# Fitting a nanobody to the helices and strands of HPr

A surface that mixes oily side chains with polar groups sets a binder two chemical tasks. Hydrocarbon has to be covered by something of matching shape, while any polar group stripped of water needs a new hydrogen-bond partner. The site on this target, the phosphocarrier protein HPr from Mycoplasmatota, was such a surface: its helices presented valine, isoleucine and methionine beside asparagine and serine, and a nearby strand offered backbone groups and a threonine.

The target sequence: MKSFKATIIDPFGLHVRTATVLSSKMGGFKSKVTLKIVGGATADVKSIINLMSLAVKQNTAVEFIIEGEDEEKAYEELQKALKDNKLI

The starting nanobody (VHH): QGQLVESGGGLVQPGGSLRLSCADAGSNFSRYVVAWYRQAPGKERELVARIPTDGGIDYADFVKGRFTISRDNAKSTLYLQMNSLKPEDTAMYYCARFSLRGLTLLRYWGQGTRVTVSA

All structures and effects on binding described here were inferred by computation, and none was measured. Residues are numbered sequentially along each chain, without an antibody numbering scheme. Each variant was compared with the parent sequence, meaning the best design up to that point.

## CDR2 and the target's strand

The substitution P52S replaced a proline in the binder's second complementarity-determining loop (CDR2) that only grazed the target's Asn50. The variant ranked higher and became the parent sequence. Ser52 formed a hydrogen bond to Asn50, as did the binder's Arg50, while the backbone of binder Thr53 gave up its bond to that residue. Packing shifted too, increasing at the target's Ala41 and Thr42 and decreasing at its Ser53 and Leu54. A hydroxyl probably suited the asparagine amide better than a proline ring, and a freer backbone may have let the loop resettle.

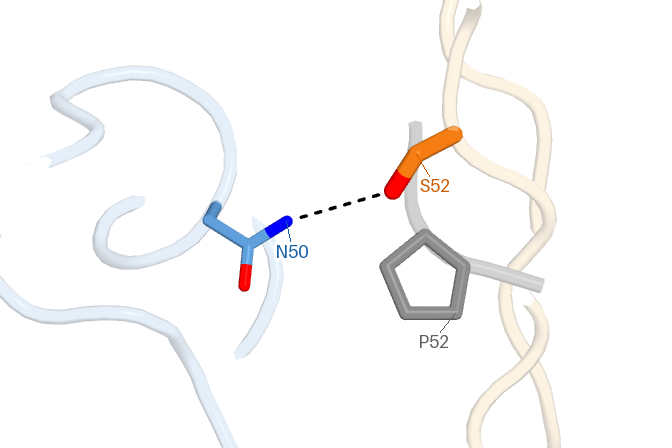
P52S beside the target's Asn50, with the old side chain in gray, the new one in orange and target residues in blue. The close-ups each come from a single predicted structure, whose polar contacts are dashed; only those that persist from model to model count as bonds in the text.

D58L changed a CDR2 aspartate that lay against the target's Thr42 and hydrogen-bonded to both its backbone and its side chain. The calculation strongly disfavored this variant, and no reliable bound structure emerged. Leucine branches much as aspartate does, but its side chain cannot form hydrogen bonds, which may have left the strand's polar groups unpartnered.

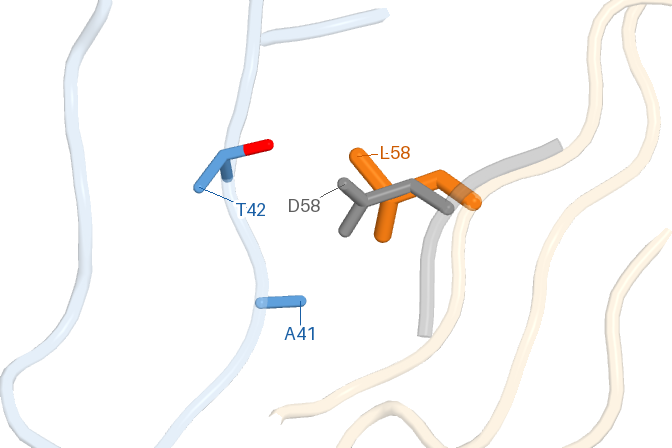
D58L with the target's Ala41 and Thr42.

D58Y exchanged the same partner of Thr42 for tyrosine. It came out far behind in the prediction, with no dependable placement on HPr. Tyrosine can form hydrogen bonds, but its hydroxyl sits at the far end of a rigid ring and plausibly overshot the strand.

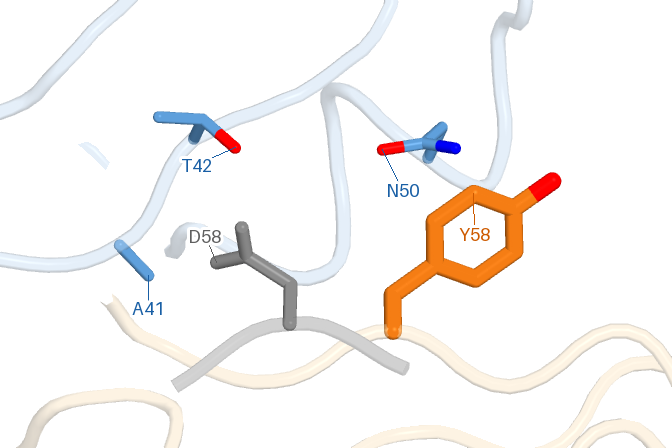
D58Y with the target's Ala41, Thr42 and Asn50.

D58Y+S99T combined that replacement of Asp58 with a change at CDR3 Ser99, which brushed the target's Ile49. The pair scored far below the parent sequence and gave no trustworthy complex. Tyrosine alone had already fared this way, so the result showed only that Thr99 did not rescue it.

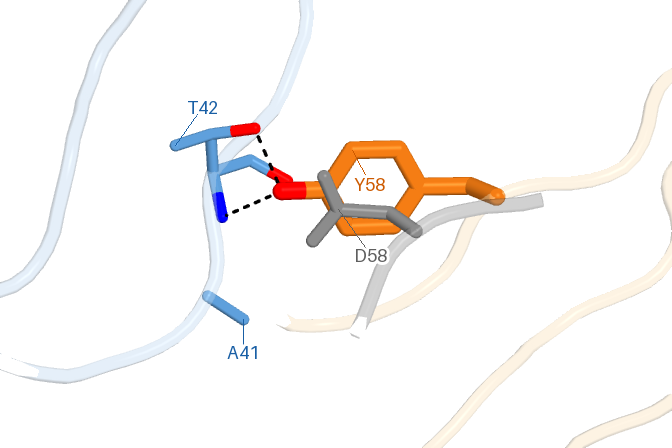
D58Y, from the D58Y+S99T variant, with the target's Ala41 and Thr42.

## CDR2 and CDR3 across the site

S52L+L105G altered the binder's Ser52, which hydrogen-bonded to the target's Asn50, and CDR3 Leu105, which rested on the target's Met52. This variant ranked much lower, and its binding geometry was left uncertain. It had removed a hydroxyl in one loop and a hydrophobic side chain in the other, and either loss could have been responsible.

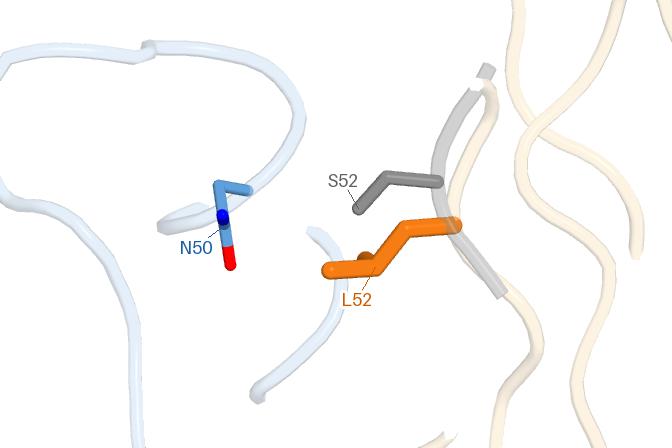
S52L next to the target's Asn50.

D58H+L105F put rings in place of Asp58, on the target's Thr42, and Leu105, on its Met52. The combination was favored by the calculation, and both substitutions were carried forward. His58 kept the hydrogen bond to the Thr42 backbone and lay against Ala41 and Thr42, while Phe105 covered the target's Val16 as well as Met52. The binder's Arg107 gained a hydrogen bond to the Met52 backbone, although Ser52 lost its bond to Asn50.

Histidine, like aspartate, holds polar atoms fairly close to the main chain, which could explain why it was accommodated where leucine and tyrosine were not. Phenylalanine probably covered more of the oily patch than leucine had. Because the substitutions arrived together, neither could be given the credit.

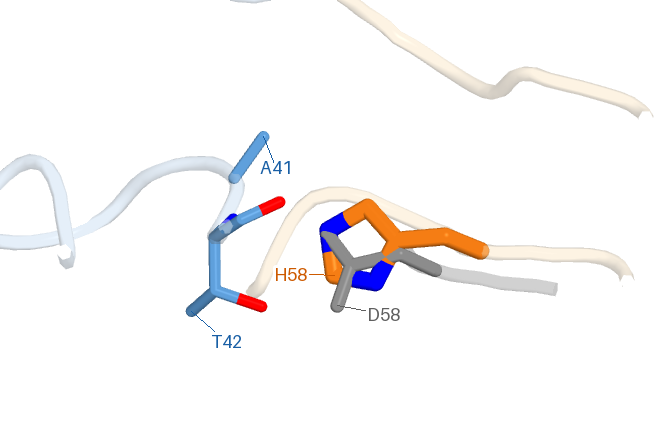
D58H with the target's Ala41 and Thr42.

## Between the strand and the helix

R50K changed the CDR2 arginine that hydrogen-bonded to the target's Thr42 backbone on the strand and to its helical Asn50 and Ser53. Although it preserved the positive charge, the variant came out far behind, and no convincing bound arrangement was found. Arginine's flat guanidinium group can donate hydrogen bonds across a wide span, and lysine's single amine probably could not bridge the same partners.

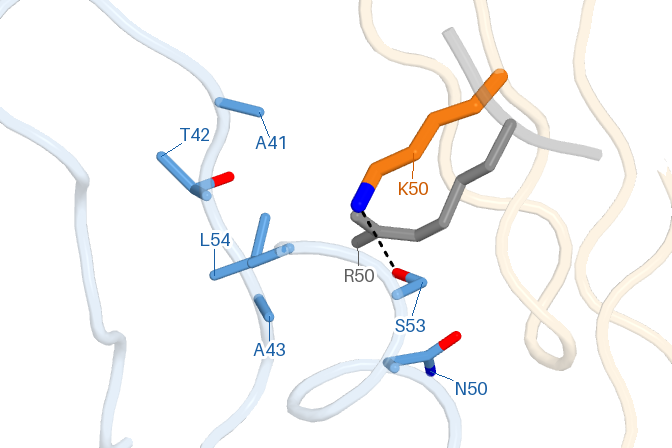
R50K among the target's Ala41, Thr42, Ala43, Asn50, Ser53 and Leu54.

R50S+H58G shortened that bridging arginine and removed the side chain of His58, which touched the target's Ala41 and Thr42. It was heavily disfavored, and the nanobody could not be placed with confidence. Both original side chains had held the Thr42 backbone, so a lost grip on the strand was a reasonable explanation, though their shares could not be separated.

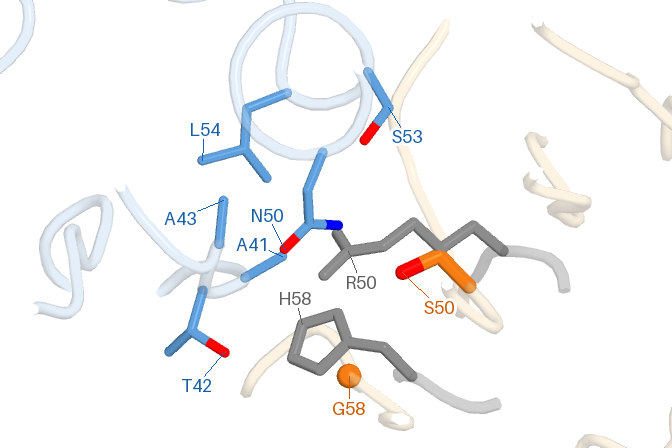
R50S+H58G with the target's Ala41, Thr42, Ala43, Asn50, Ser53 and Leu54.

## CDR3 around the target's Met52

L100V+R107N changed two CDR3 residues: Leu100, which sat on the target's Ile48 and Ile49, and Arg107, which hydrogen-bonded to its Met52 backbone. The variant scored below the parent sequence. Val100 reached only Ile49, and Asn107 made no lasting contact with HPr. Both new side chains were shorter, so reduced reach at either position may have been the cost.

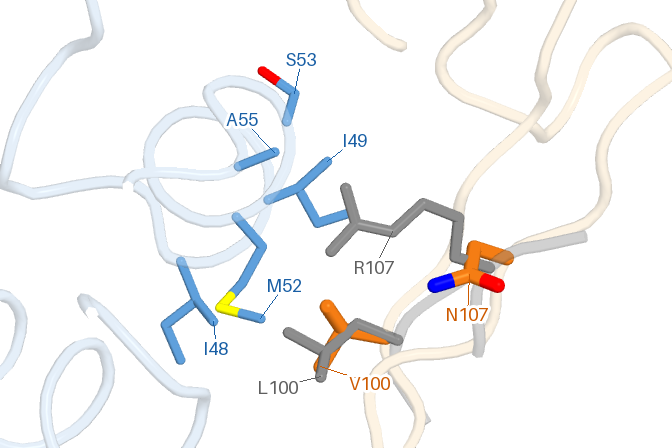
L100V+R107N with the target's Ile48, Ile49, Met52, Ser53 and Ala55.

F105T placed threonine where the binder's phenyl ring covered the target's Val16 and Met52. It ranked far lower and yielded no credible complex of its own. A small, partly polar side chain was probably unable to cover these hydrophobic residues, a reading consistent with the earlier variant that contained Gly105.

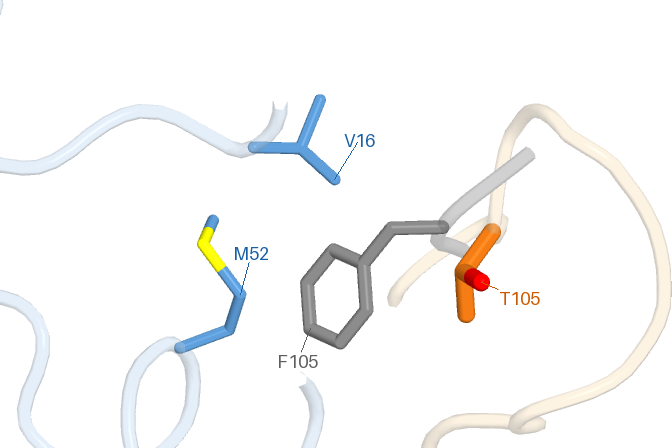
F105T laid onto the pose of the parent sequence, with the target's Val16 and Met52.

R107T changed only the arginine that bonded to the target's Met52 backbone. The prediction put it behind the parent sequence. Thr107 had no persistent contact with the target, suggesting that arginine's long reach to the backbone was useful. The same loss might therefore have explained some or all of the L100V+R107N result.

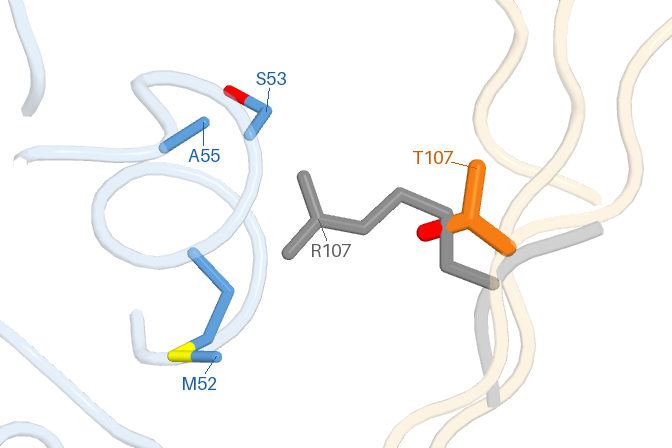
R107T near the target's Met52, Ser53 and Ala55.

## CDR2 at the target's Thr42 and Asn50

S52N+H58D replaced Ser52, by then only skimming the target's Asn50, and returned His58, on Ala41 and Thr42, to aspartate. The calculation disfavored the pair. Asn52 hydrogen-bonded to Asn50, and Asp58 recovered its earlier bonds to Thr42, but in CDR3 Phe105 lost the target's Val16 and Arg107 lost the Met52 backbone. The CDR2 changes may have tilted the whole nanobody, so that local hydrogen bonds were gained at the expense of contacts across the site.

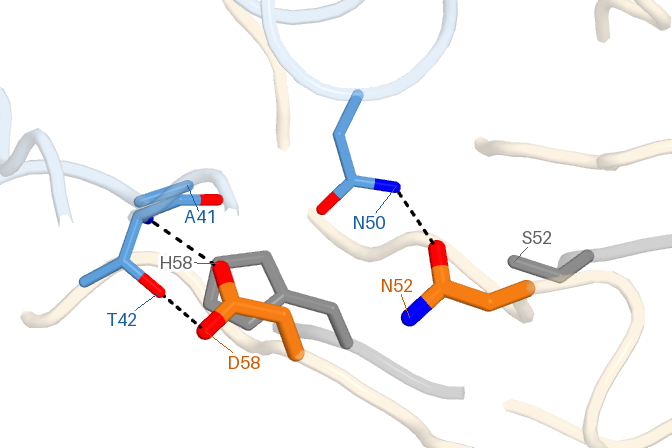
S52N+H58D with the target's Ala41, Thr42 and Asn50.

## CDR3 on the hydrophobic helical surface

F98L+L103T altered CDR3 Phe98, which lay against the target's Ser53, and Leu103, which lay against its Thr20. This variant came out ahead in the prediction and became the parent sequence. Leu98 contacted the target's Ile49 as well as Ser53, whereas Thr103 made only glancing contact with its Val16. The more flexible leucine may have nested against the helix better than the ring had, but neither substitution was tested alone.

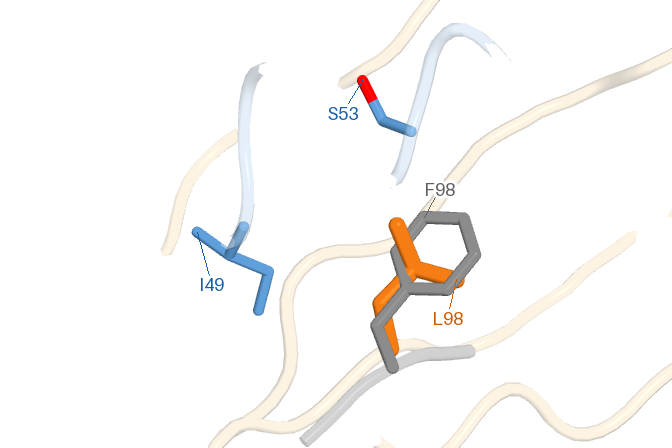
F98L with the target's Ile49 and Ser53.

F105G+R107S replaced Phe105, which now touched the target's Val16, Ile49 and Met52, together with Arg107, the partner of the Met52 backbone. It scored far below the parent sequence, and no reliable binding mode was obtained. Giving up hydrophobic cover and a backbone hydrogen bond together probably left this side of the interface poorly supported, in line with the single substitutions at both positions.

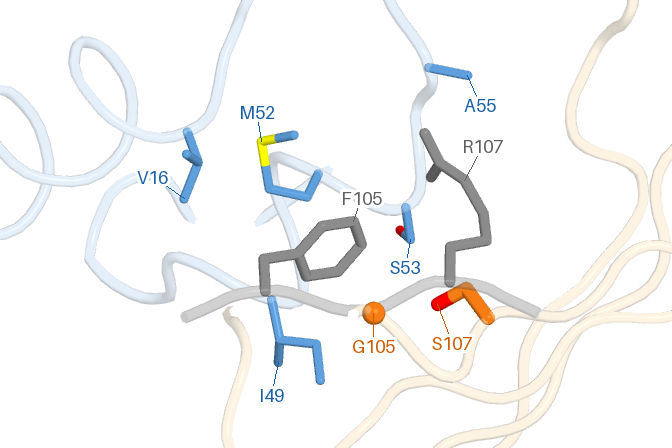
F105G+R107S laid onto the pose of the parent sequence, with the target's Val16, Ile49, Met52, Ser53 and Ala55.

F105Y added a hydroxyl to the ring that spanned the target's Val16, Ile49 and Met52. The variant ranked lower. Tyr105 still lay on Val16 and Met52 but no longer on Ile49. The polar hydroxyl may have shifted the ring in these oily surroundings, while the retained bulk could explain why the penalty was milder than with threonine.

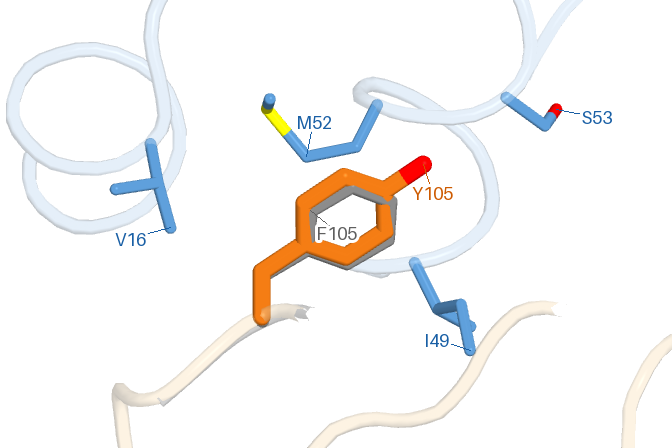
F105Y with the target's Val16, Ile49, Met52 and Ser53.

L100P introduced proline where the binder's leucine covered the target's Ile48 and Ile49. It was strongly disfavored by the calculation, which did not settle on a bound structure. Proline has less reach than leucine and restricts the backbone, so it may have both uncovered the isoleucines and distorted CDR3.

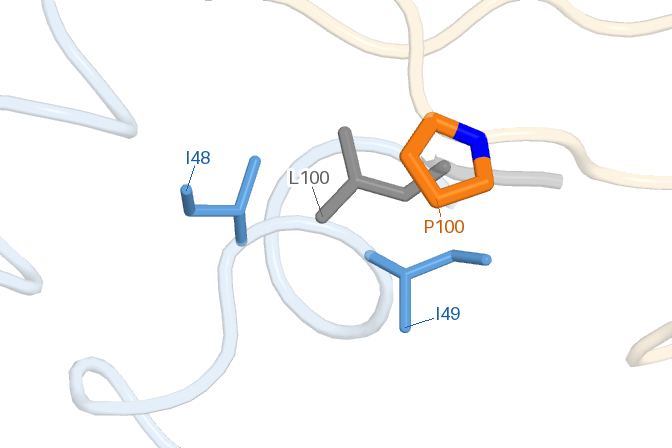
L100P laid onto the pose of the parent sequence, with the target's Ile48 and Ile49.

## The interface as a whole

The best design overall carried P52S+D58H+F98L+L103T+L105F. It ranked far higher than the starting nanobody, and its interface was predicted with confidence.

Its sequence: QGQLVESGGGLVQPGGSLRLSCADAGSNFSRYVVAWYRQAPGKERELVARISTDGGIHYADFVKGRFTISRDNAKSTLYLQMNSLKPEDTAMYYCARLSLRGTTFLRYWGQGTRVTVSA

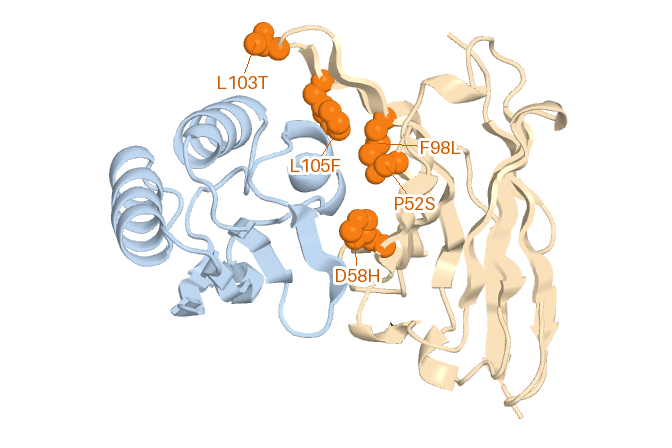
The whole final complex, with HPr in pale blue, the nanobody in pale orange and the side chains that differ from the start as orange spheres.

The nanobody's framework also took part in this model, although no variant tested it. Its Tyr37 hydrogen-bonded to the backbone of the target's Ser53, and its Asp61 formed a salt bridge with the target's Lys36 and a backbone hydrogen bond with Gly40. The binder's Glu44, Leu47 and Ala60 added packing, as did Val33 in CDR1.

On the helices, the predictions favored substantial nonpolar side chains from the binder: Leu98 on the target's Ile49 and Ser53, Leu100 on Ile48 and Ile49, and Phe105 across Val16, Ile49 and Met52. For the polar groups they favored long hydrogen-bond donors, with binder Arg50 linking the target's Thr42, Asn50 and Ser53, and binder Arg107 reaching the Met52 backbone. Serine was preferred to proline at binder position 52, and position 58 accepted histidine or aspartate, although neither Ser52 nor His58 was among the final model's steady contacts.

The predictions argued against lysine at binder position 50, leucine or tyrosine at 58, proline at 100, small or hydroxyl-bearing residues at 105, and short side chains at 107. Overall, they favored a binder that covered the oily helical patch while keeping hydrogen-bond partners within reach of the target's backbone on either side.